The starting design is an 86-residue minibinder that lays its β-sheet against the strands of its target, a PepSY domain-containing protein from Gammaproteobacteria.

Target: MLLAALLLTSDAAALGNRQPEVTKEQATQLAQQRYPGKVLKVQTETRHYRVRLIQADGRVITVLVDNRTGRVERDEK

Starting design: SSSREEVYTITLDGKTRTARIYIAESNNVRLVAMTVGDDDDDDDDDDSFYIVLRRDENGIEIDYDAAEDQLEFVLLFIRILLRLLQ

Co-folded model of the target and the binder:
């Protein structure tokens, strides 16, 4: 008499990569709210969006926006 | 103070790109900024670049961010943008 135990295992081996909680458009808006200026370039990095802005005085600054929290900080040279 | 933006479709090395030229003047500072890239969702392109020319009472400053293989384009566009700075 064979005791057959059917074990159902849920092998969800593919945890899909989550999309960033902050979009590029949201990050650009957050950067401009904290540091007013015209956007020159937005680069998507692993943990941040890197936003290059030109301010009213003509200076270019770099602003980092965390792609999970939306935390905004200026990248000092 | 005043500002305007002009948008052009250009071809560089067989690629169609969007060039945006922003011109502004305020408080004795004249600014000409150019961006080159794909529209909207593609400005992460490694081939994108910008050029900023700023003139004030102390002279002209140039700021740009471009890959090394695009520097010939940057130099060409600086010549054009200098005319707009005057």
């Amino acid at each position: 008499m064979l005791l057959a135990a059917l074990l159902l295992t849920s092998d969800a081996a593919a945890l899909g990569n989550r999309q960033p909680e902050v979009t590029k458009e949201q990050a650009t808006q957050l950067a401009q709210q904290r540091y007013p200026g015209k956007v020159l370039k937005v680069q998507t990095e692993t943990r941040h969006y890197r936003v290059r802005l030109i301010q009213a005085d003509g200076r270019v600054i770099t602003v980092l926006v965390d792609n999970r929290t939306g935390r905004v900080e200026r990248d000092e040279k | 103070s005043s500002s305007r933006e002009e948008v052009y479709t250009i071809t560089l090395d067989g690629k169609t790109r969007t060039a945006r030229i922003y011109i502004a003047e305020s408080n004795n500072v004249r600014l000409v900024a150019m961006t080159v890239g794909d529209d909207d969702d593609d400005d992460d392109d490694d081939d994108s670049f910008y050029i900023v020319l700023r003139r004030d009472e102390n002279g002209i400053e140039i700021d740009y961010d471009a890959a090394e293989d695009q520097l010939e384009f940057v130099l060409l566009f600086i010549r054009i943008l200098l005319r707009l700075l005057q």

Residues below belong to the binder unless marked as the target's. At the centre, Leu31, Thr35, Tyr50 and Val52 cover a hydrophobic patch formed by target Leu40, Ile54 and Val60. Around it, Glu5, Asp44, Glu61 and Asp65 form salt bridges with the target's lysines and arginines. All structures here are computed, and each effect is judged from the modelled interface rather than measured.

What follows from E5W, D41K and D44Y? On strand 1, Glu5 pairs with target Lys38. In the acidic loop, Asp41 grazes target Lys24, while Asp44 pairs with that lysine and contacts target Gln43 and Thr44.

Result: The mutant is predicted to impair binding. Trp5 rests on target Lys38, the binder's new Lys41 has no steady partner, and Tyr44 meets target Lys24, Val39 and Val42. Losing salt bridges to a basic surface probably outweighs the new packing.

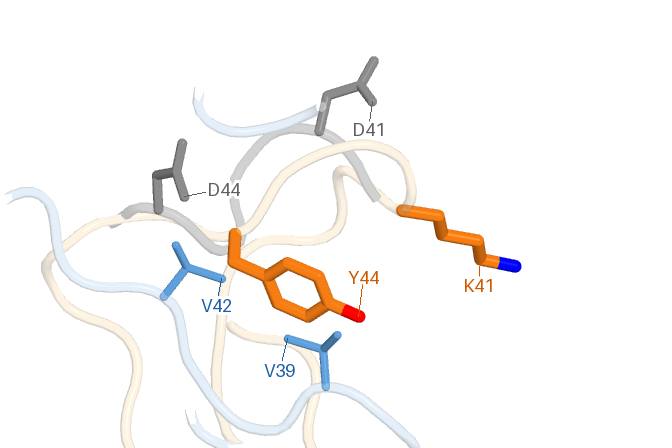
D44Y and D41K near target Val39 and Val42, with the old binder overlaid on the new pose, old side chains gray, new ones orange and target residues blue. In every panel, a dashed line is a polar contact in that particular model; only those that persist from model to model count as bonds in the text.

How do L31A and D43V fare? Leu31, on strand 3, lies against target Ile54 and Gly58, and the loop's Asp43 has no stable contact.

Result: The pair is predicted to be beneficial and is carried forward as the running best. Ala31 only skims the target, but Val43 settles on target Leu40 and Lys41, and Tyr22 reaches target Ile54. Added nonpolar contact may explain the gain, though neither edit is tested alone.

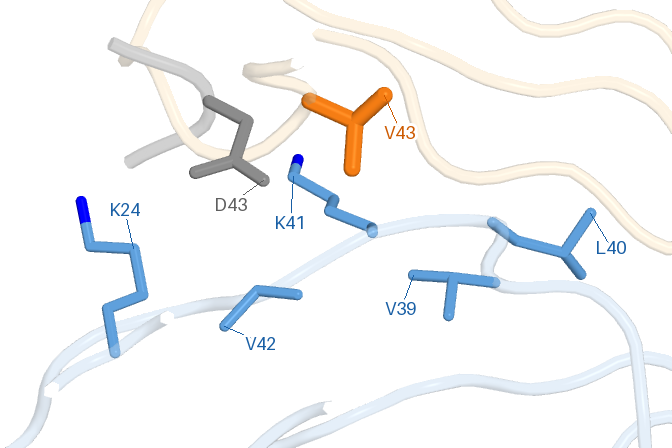
D43V beside target Lys24 and Val39 through Val42.

What about S26P on strand 2 with V29A on strand 3? Ser26 brushes target Ala56, and Val29 brushes target Asp57.

Result: This mutant is predicted to be very harmful. Pro26 meets target Asp57, Ala29 loses touch, and Arg54 lets go of target Asp57 and Arg59. Proline, lacking a backbone NH, may distort the strand.

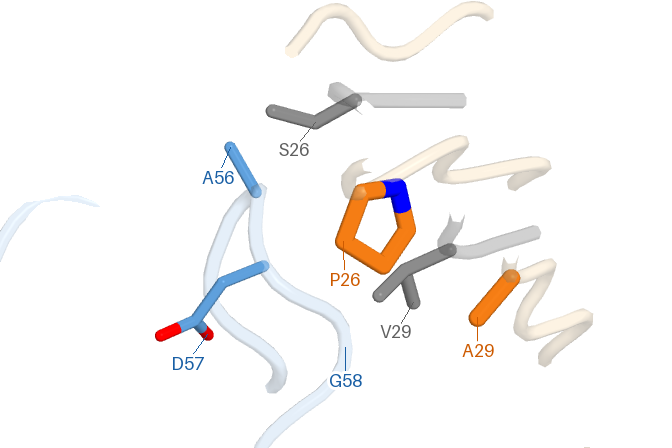
S26P and V29A with target Ala56, Asp57 and Gly58.

What do T35F, V43A and D65E do? Thr35, on strand 3, shares target Leu40 with Val43, while Asp65, on strand 5, bridges target Lys41 and Arg52.

Result: They are predicted to impair binding severely. Phe35 covers target Leu40 and Lys41, but Ala43 disengages and Glu65 pairs only with target Arg52. The lost loop contact and salt bridge could both contribute.

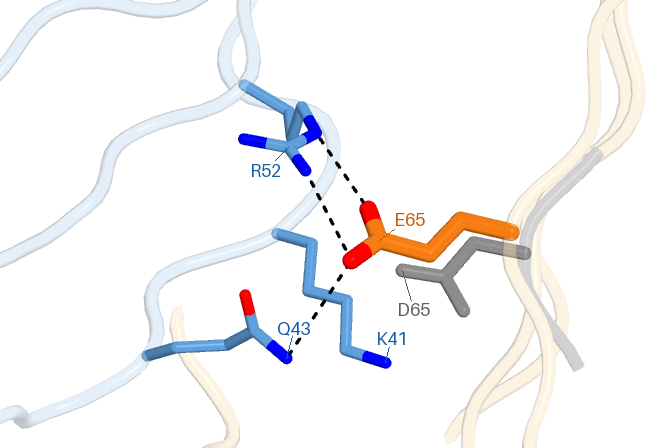
D65E among target Lys41, Gln43 and Arg52.

Where do D42S and R54L lead? The loop's Asp42 grazes target Lys24. Arg54, on strand 4, hydrogen-bonds to the backbone of target Asp57 and lies along target Gly58 and Arg59.

Result: The predicted effect is deleterious. Ser42 has no steady contact, and Leu54 scarcely reaches target Gly58. Arginine's reach and hydrogen bonding may be worth the cost of a nearby positive charge.

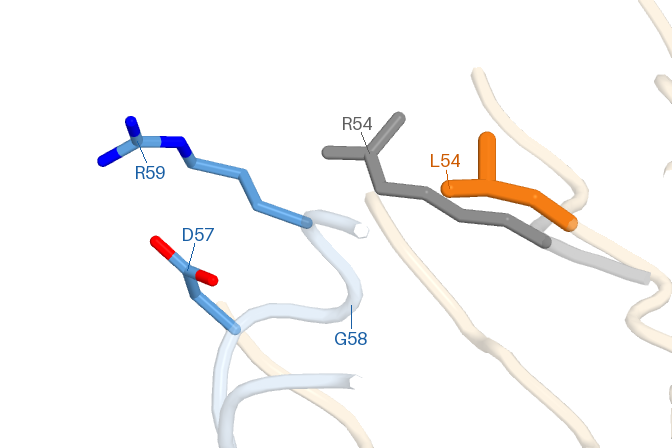
R54L beside target Asp57, Gly58 and Arg59.

How does strand 3 take V29T and A31I? Val29 lightly touches target Asp57, as Ala31 does target Ile54 and Gly58.

Result: The edits are predicted to be harmful. Thr29 stays marginal and Ile31 presses on target Gly58, while Tyr22 leaves target Ile54 and Val52 leaves target Leu40. Tyr22 also misses target Ile54 when Leu31 is present, so bulk at position 31 may hinder neighbouring packing.

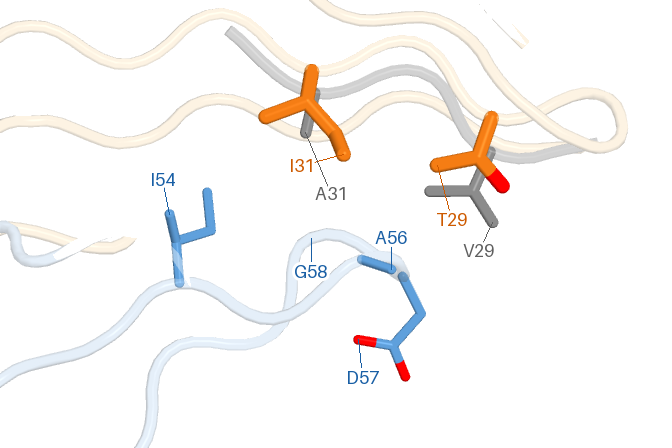
A31I and V29T with target Ile54 and Ala56 through Gly58.

What happens with V43M and Y50I? Val43 and strand 4's Tyr50 both contact target Leu40 and Lys41, and the ring also covers target Arg52.

Result: Binding is predicted to be greatly impaired. Met43 keeps only target Lys41, Ile50 misses target Arg52, and Val52 slips off target Leu40 and Ile54. A flat ring probably spans this surface better than a short, branched chain.

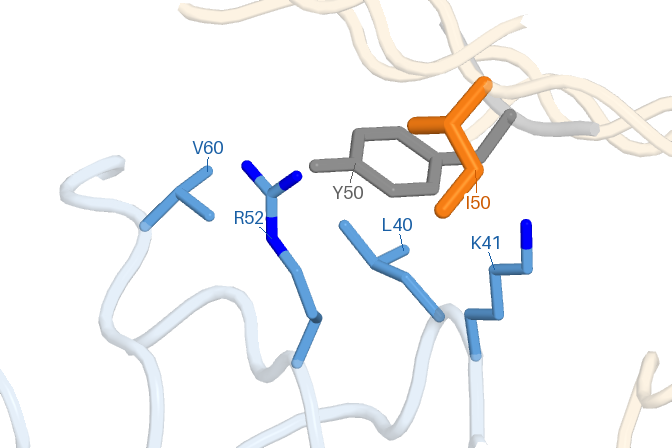
Y50I against target Leu40, Lys41, Arg52 and Val60.

And E25Y, V29T and Y50F? Glu25, on strand 2, has no steady partner, Val29 grazes target Asp57, and Tyr50 spans target Leu40, Lys41 and Arg52.

Result: The mutant is predicted to be neutral and is not kept. Phe50 preserves the ring's contacts, suggesting that the hydroxyl is dispensable, while Tyr25 and Thr29 add none.

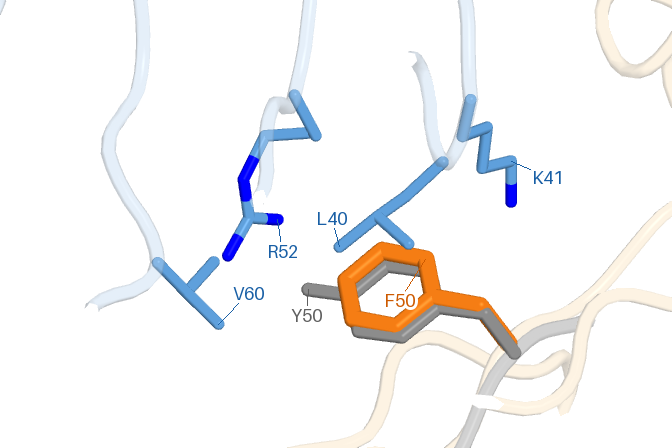
Y50F against target Leu40, Lys41, Arg52 and Val60.

What comes of V43D, D44N and E72S? Val43 sits on target Leu40 and Lys41, Asp44 pairs with target Lys24 and touches target Val42, and the helix's Glu72 has no stable contact.

Result: Together they are predicted to be deleterious. Asp43 turns to target Lys24, and neither Asn44 nor Ser72 engages. The loop gives up hydrophobic packing and a salt bridge, either of which may matter.

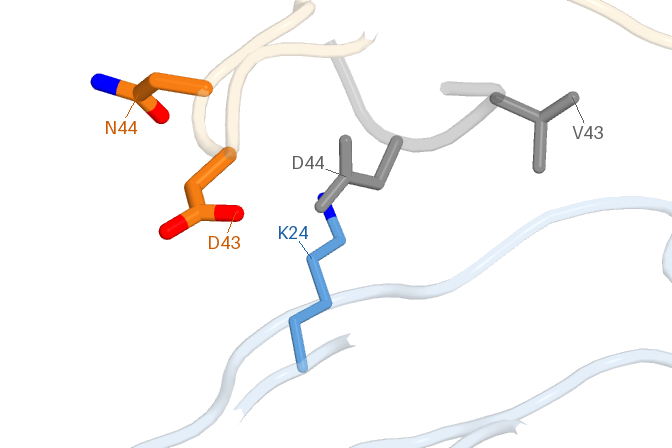
V43D and D44N near target Lys24, with the old binder overlaid on the new pose.

How do D44P, S48V and V52A compare? In the loop, Asp44 pairs with target Lys24 and Ser48 skims target Lys41. Val52, on strand 4, nestles among target Leu40, Ile54 and Val60.

Result: A strongly harmful effect is predicted. The binder shifts, and although Val48 engages target Lys41, Pro44 detaches and Ala52 only brushes target Val60. Alanine is probably too small for the patch, and the lost salt bridge may add to the cost.

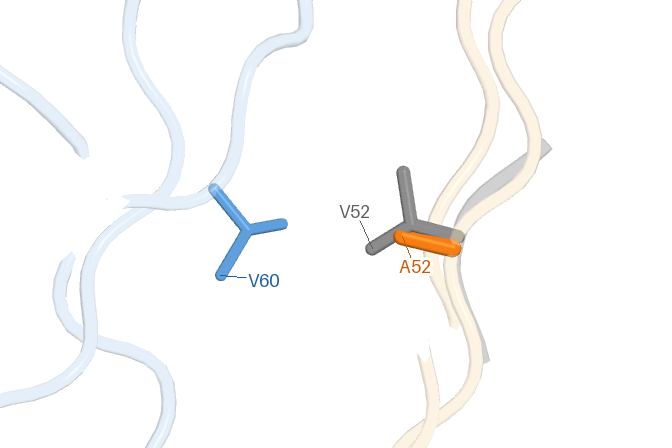
V52A near target Val60, with the old binder overlaid on the new pose.

What if S26M, V43L and V52M lengthen three side chains? Ser26 grazes target Ala56, Val43 contacts target Leu40 and Lys41, and Val52 fills the central patch.

Result: The combination is predicted to impair binding. Met26 reaches target Ala56 and Asp57, and Leu43 adds target Val39 and a backbone hydrogen bond to target Val42. Met52, however, retains only target Val60, so central losses may outweigh peripheral gains.

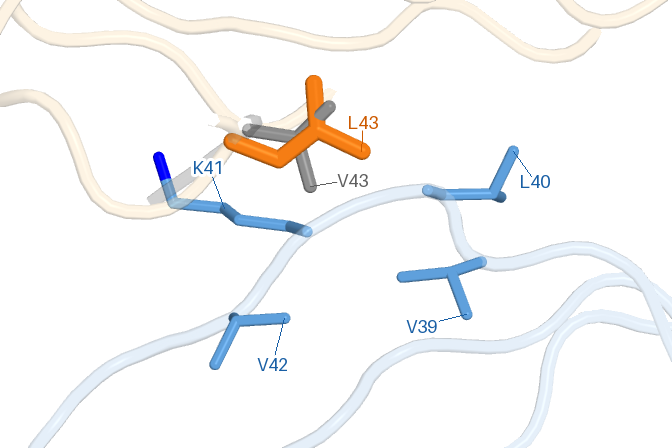
V43L alongside target Val39 through Val42.

What is the effect of S48A with R54Q? Ser48 lightly touches target Lys41, and Arg54 runs along target Asp57, Gly58 and Arg59.

Result: The mutant is predicted to be highly deleterious. Ala48 stays marginal, Gln54 makes only a hydrogen bond to the backbone of target Gly58, and Val52 loses target Leu40 and Ile54. As the R54L mutant also suggests, Arg54 may help seat the binder on the central patch.

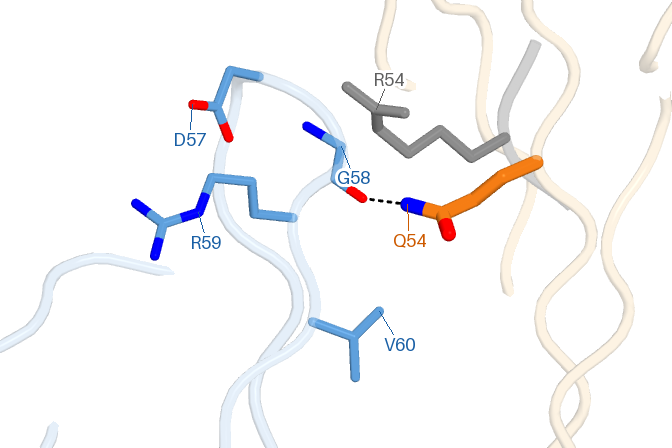
R54Q beside target Asp57 through Val60.

What do Y22P and V43R bring? Tyr22, on strand 2, lies across target Lys38 and Ile54, and the loop's Val43 rests on target Leu40 and Lys41.

Result: The pair is predicted to impair binding sharply. Pro22 keeps target Lys38 but not Ile54, and Arg43 trades valine's packing for a backbone hydrogen bond to target Lys24. Proline may disturb the sheet, and arginine probably suits this lysine-rich surface poorly.

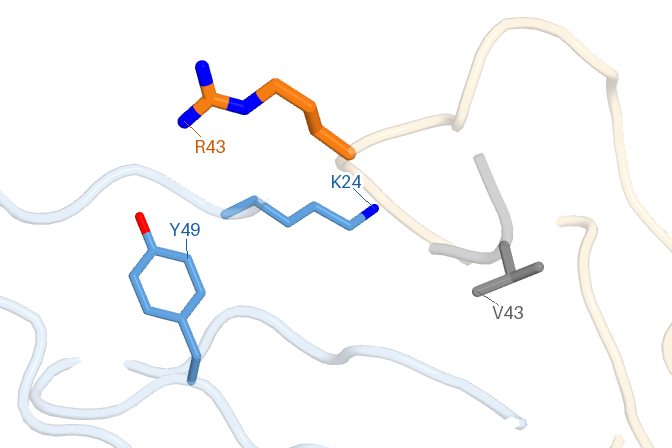
V43R near target Lys24 and Tyr49, with the old binder overlaid on the new pose.

How do V52L and D63V turn out? Val52 touches target Leu40, Ile54 and Val60, sharing the last with Asp63 on strand 5.

Result: They are predicted to be very harmful. Leu52 keeps only target Val60, Val63 has no steady contact, and Arg54 loses target Asp57 and Gly58. Like methionine, leucine seems to fit less well than compact valine, though D63V may share the blame.

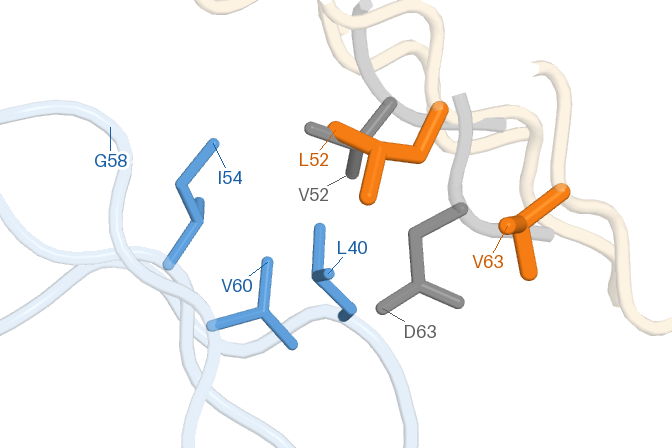
V52L and D63V with target Leu40, Ile54, Gly58 and Val60.

Where do S26H, V29T and Y50F lead? Ser26 and Val29 skim target Ala56 and Asp57 respectively, and Tyr50 covers target Leu40, Lys41 and Arg52.

Result: The mutant is predicted to improve binding and becomes the running best. His26 lies against target Ala56 and Asp57, Thr29 remains marginal, and Phe50 adds target Val60 to the ring's contacts. Because V29T and Y50F are neutral alongside E25Y, His26 is the likeliest source of the gain, although it is never tested alone. It may cover this target loop without the backbone strain expected of proline.

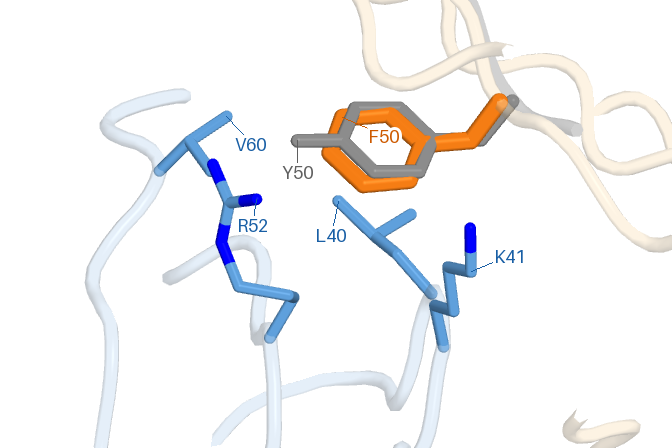
Y50F against target Leu40, Lys41, Arg52 and Val60.

How do M34V and V43P fare? Met34, on strand 3, has no stable contact, and in the running best Val43 now sits on target Val39 and Val42.

Result: The edits are predicted to be harmless but bring no gain, and they are not kept. Val34 stays clear of the target, while Pro43 meets target Lys41 and Val42. In a loop, proline can probably stand in for valine as a compact nonpolar residue.

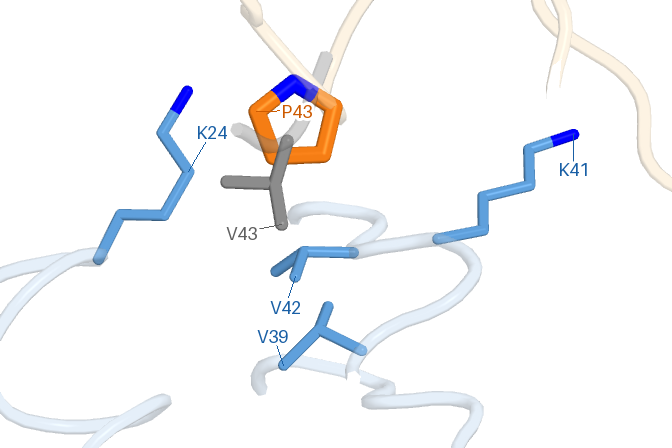
V43P beside target Lys24, Val39, Lys41 and Val42.

The best design overall carries S26H, V29T, L31A, D43V and Y50F. It is predicted to bind far better than the starting design, and its interface is modelled with confidence.

Final design: SSSREEVYTITLDGKTRTARIYIAEHNNTRAVAMTVGDDDDDVDDDDSFFIVLRRDENGIEIDYDAAEDQLEFVLLFIRILLRLLQ

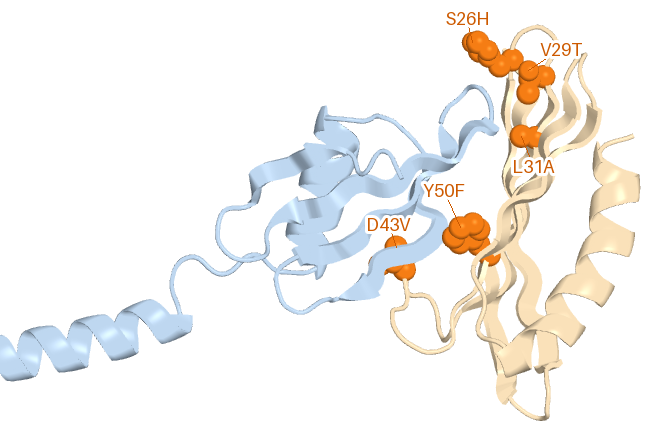
The whole final complex, with the target pale blue, the binder pale orange and the side chains that differ from the start as orange spheres.

Against this target, the predictions favor a closely fitted nonpolar centre with acidic residues around it, though edits made in groups leave each position's role an inference. The centre wants valine at 52 on target Leu40, Ile54 and Val60, and an aromatic ring at 50 that also covers target Lys41 and Arg52. A small residue at 31 appears to let Tyr22 reach target Ile54. His26 and Arg54 cover the target from Ala56 to Arg59, and loop position 43 suits a compact nonpolar side chain such as valine or proline.

At the rim, the favored designs keep Glu5 facing target Lys38, Asp65 between target Lys41 and Arg52, and acidic loop residues near target Lys24 and Thr44. The predictions argue against proline in strand 2, a smaller or longer side chain at 52, bulk at 31, giving up the ring at 50 or the arginine at 54, and removing paired acids or adding positive charge opposite the target's lysines.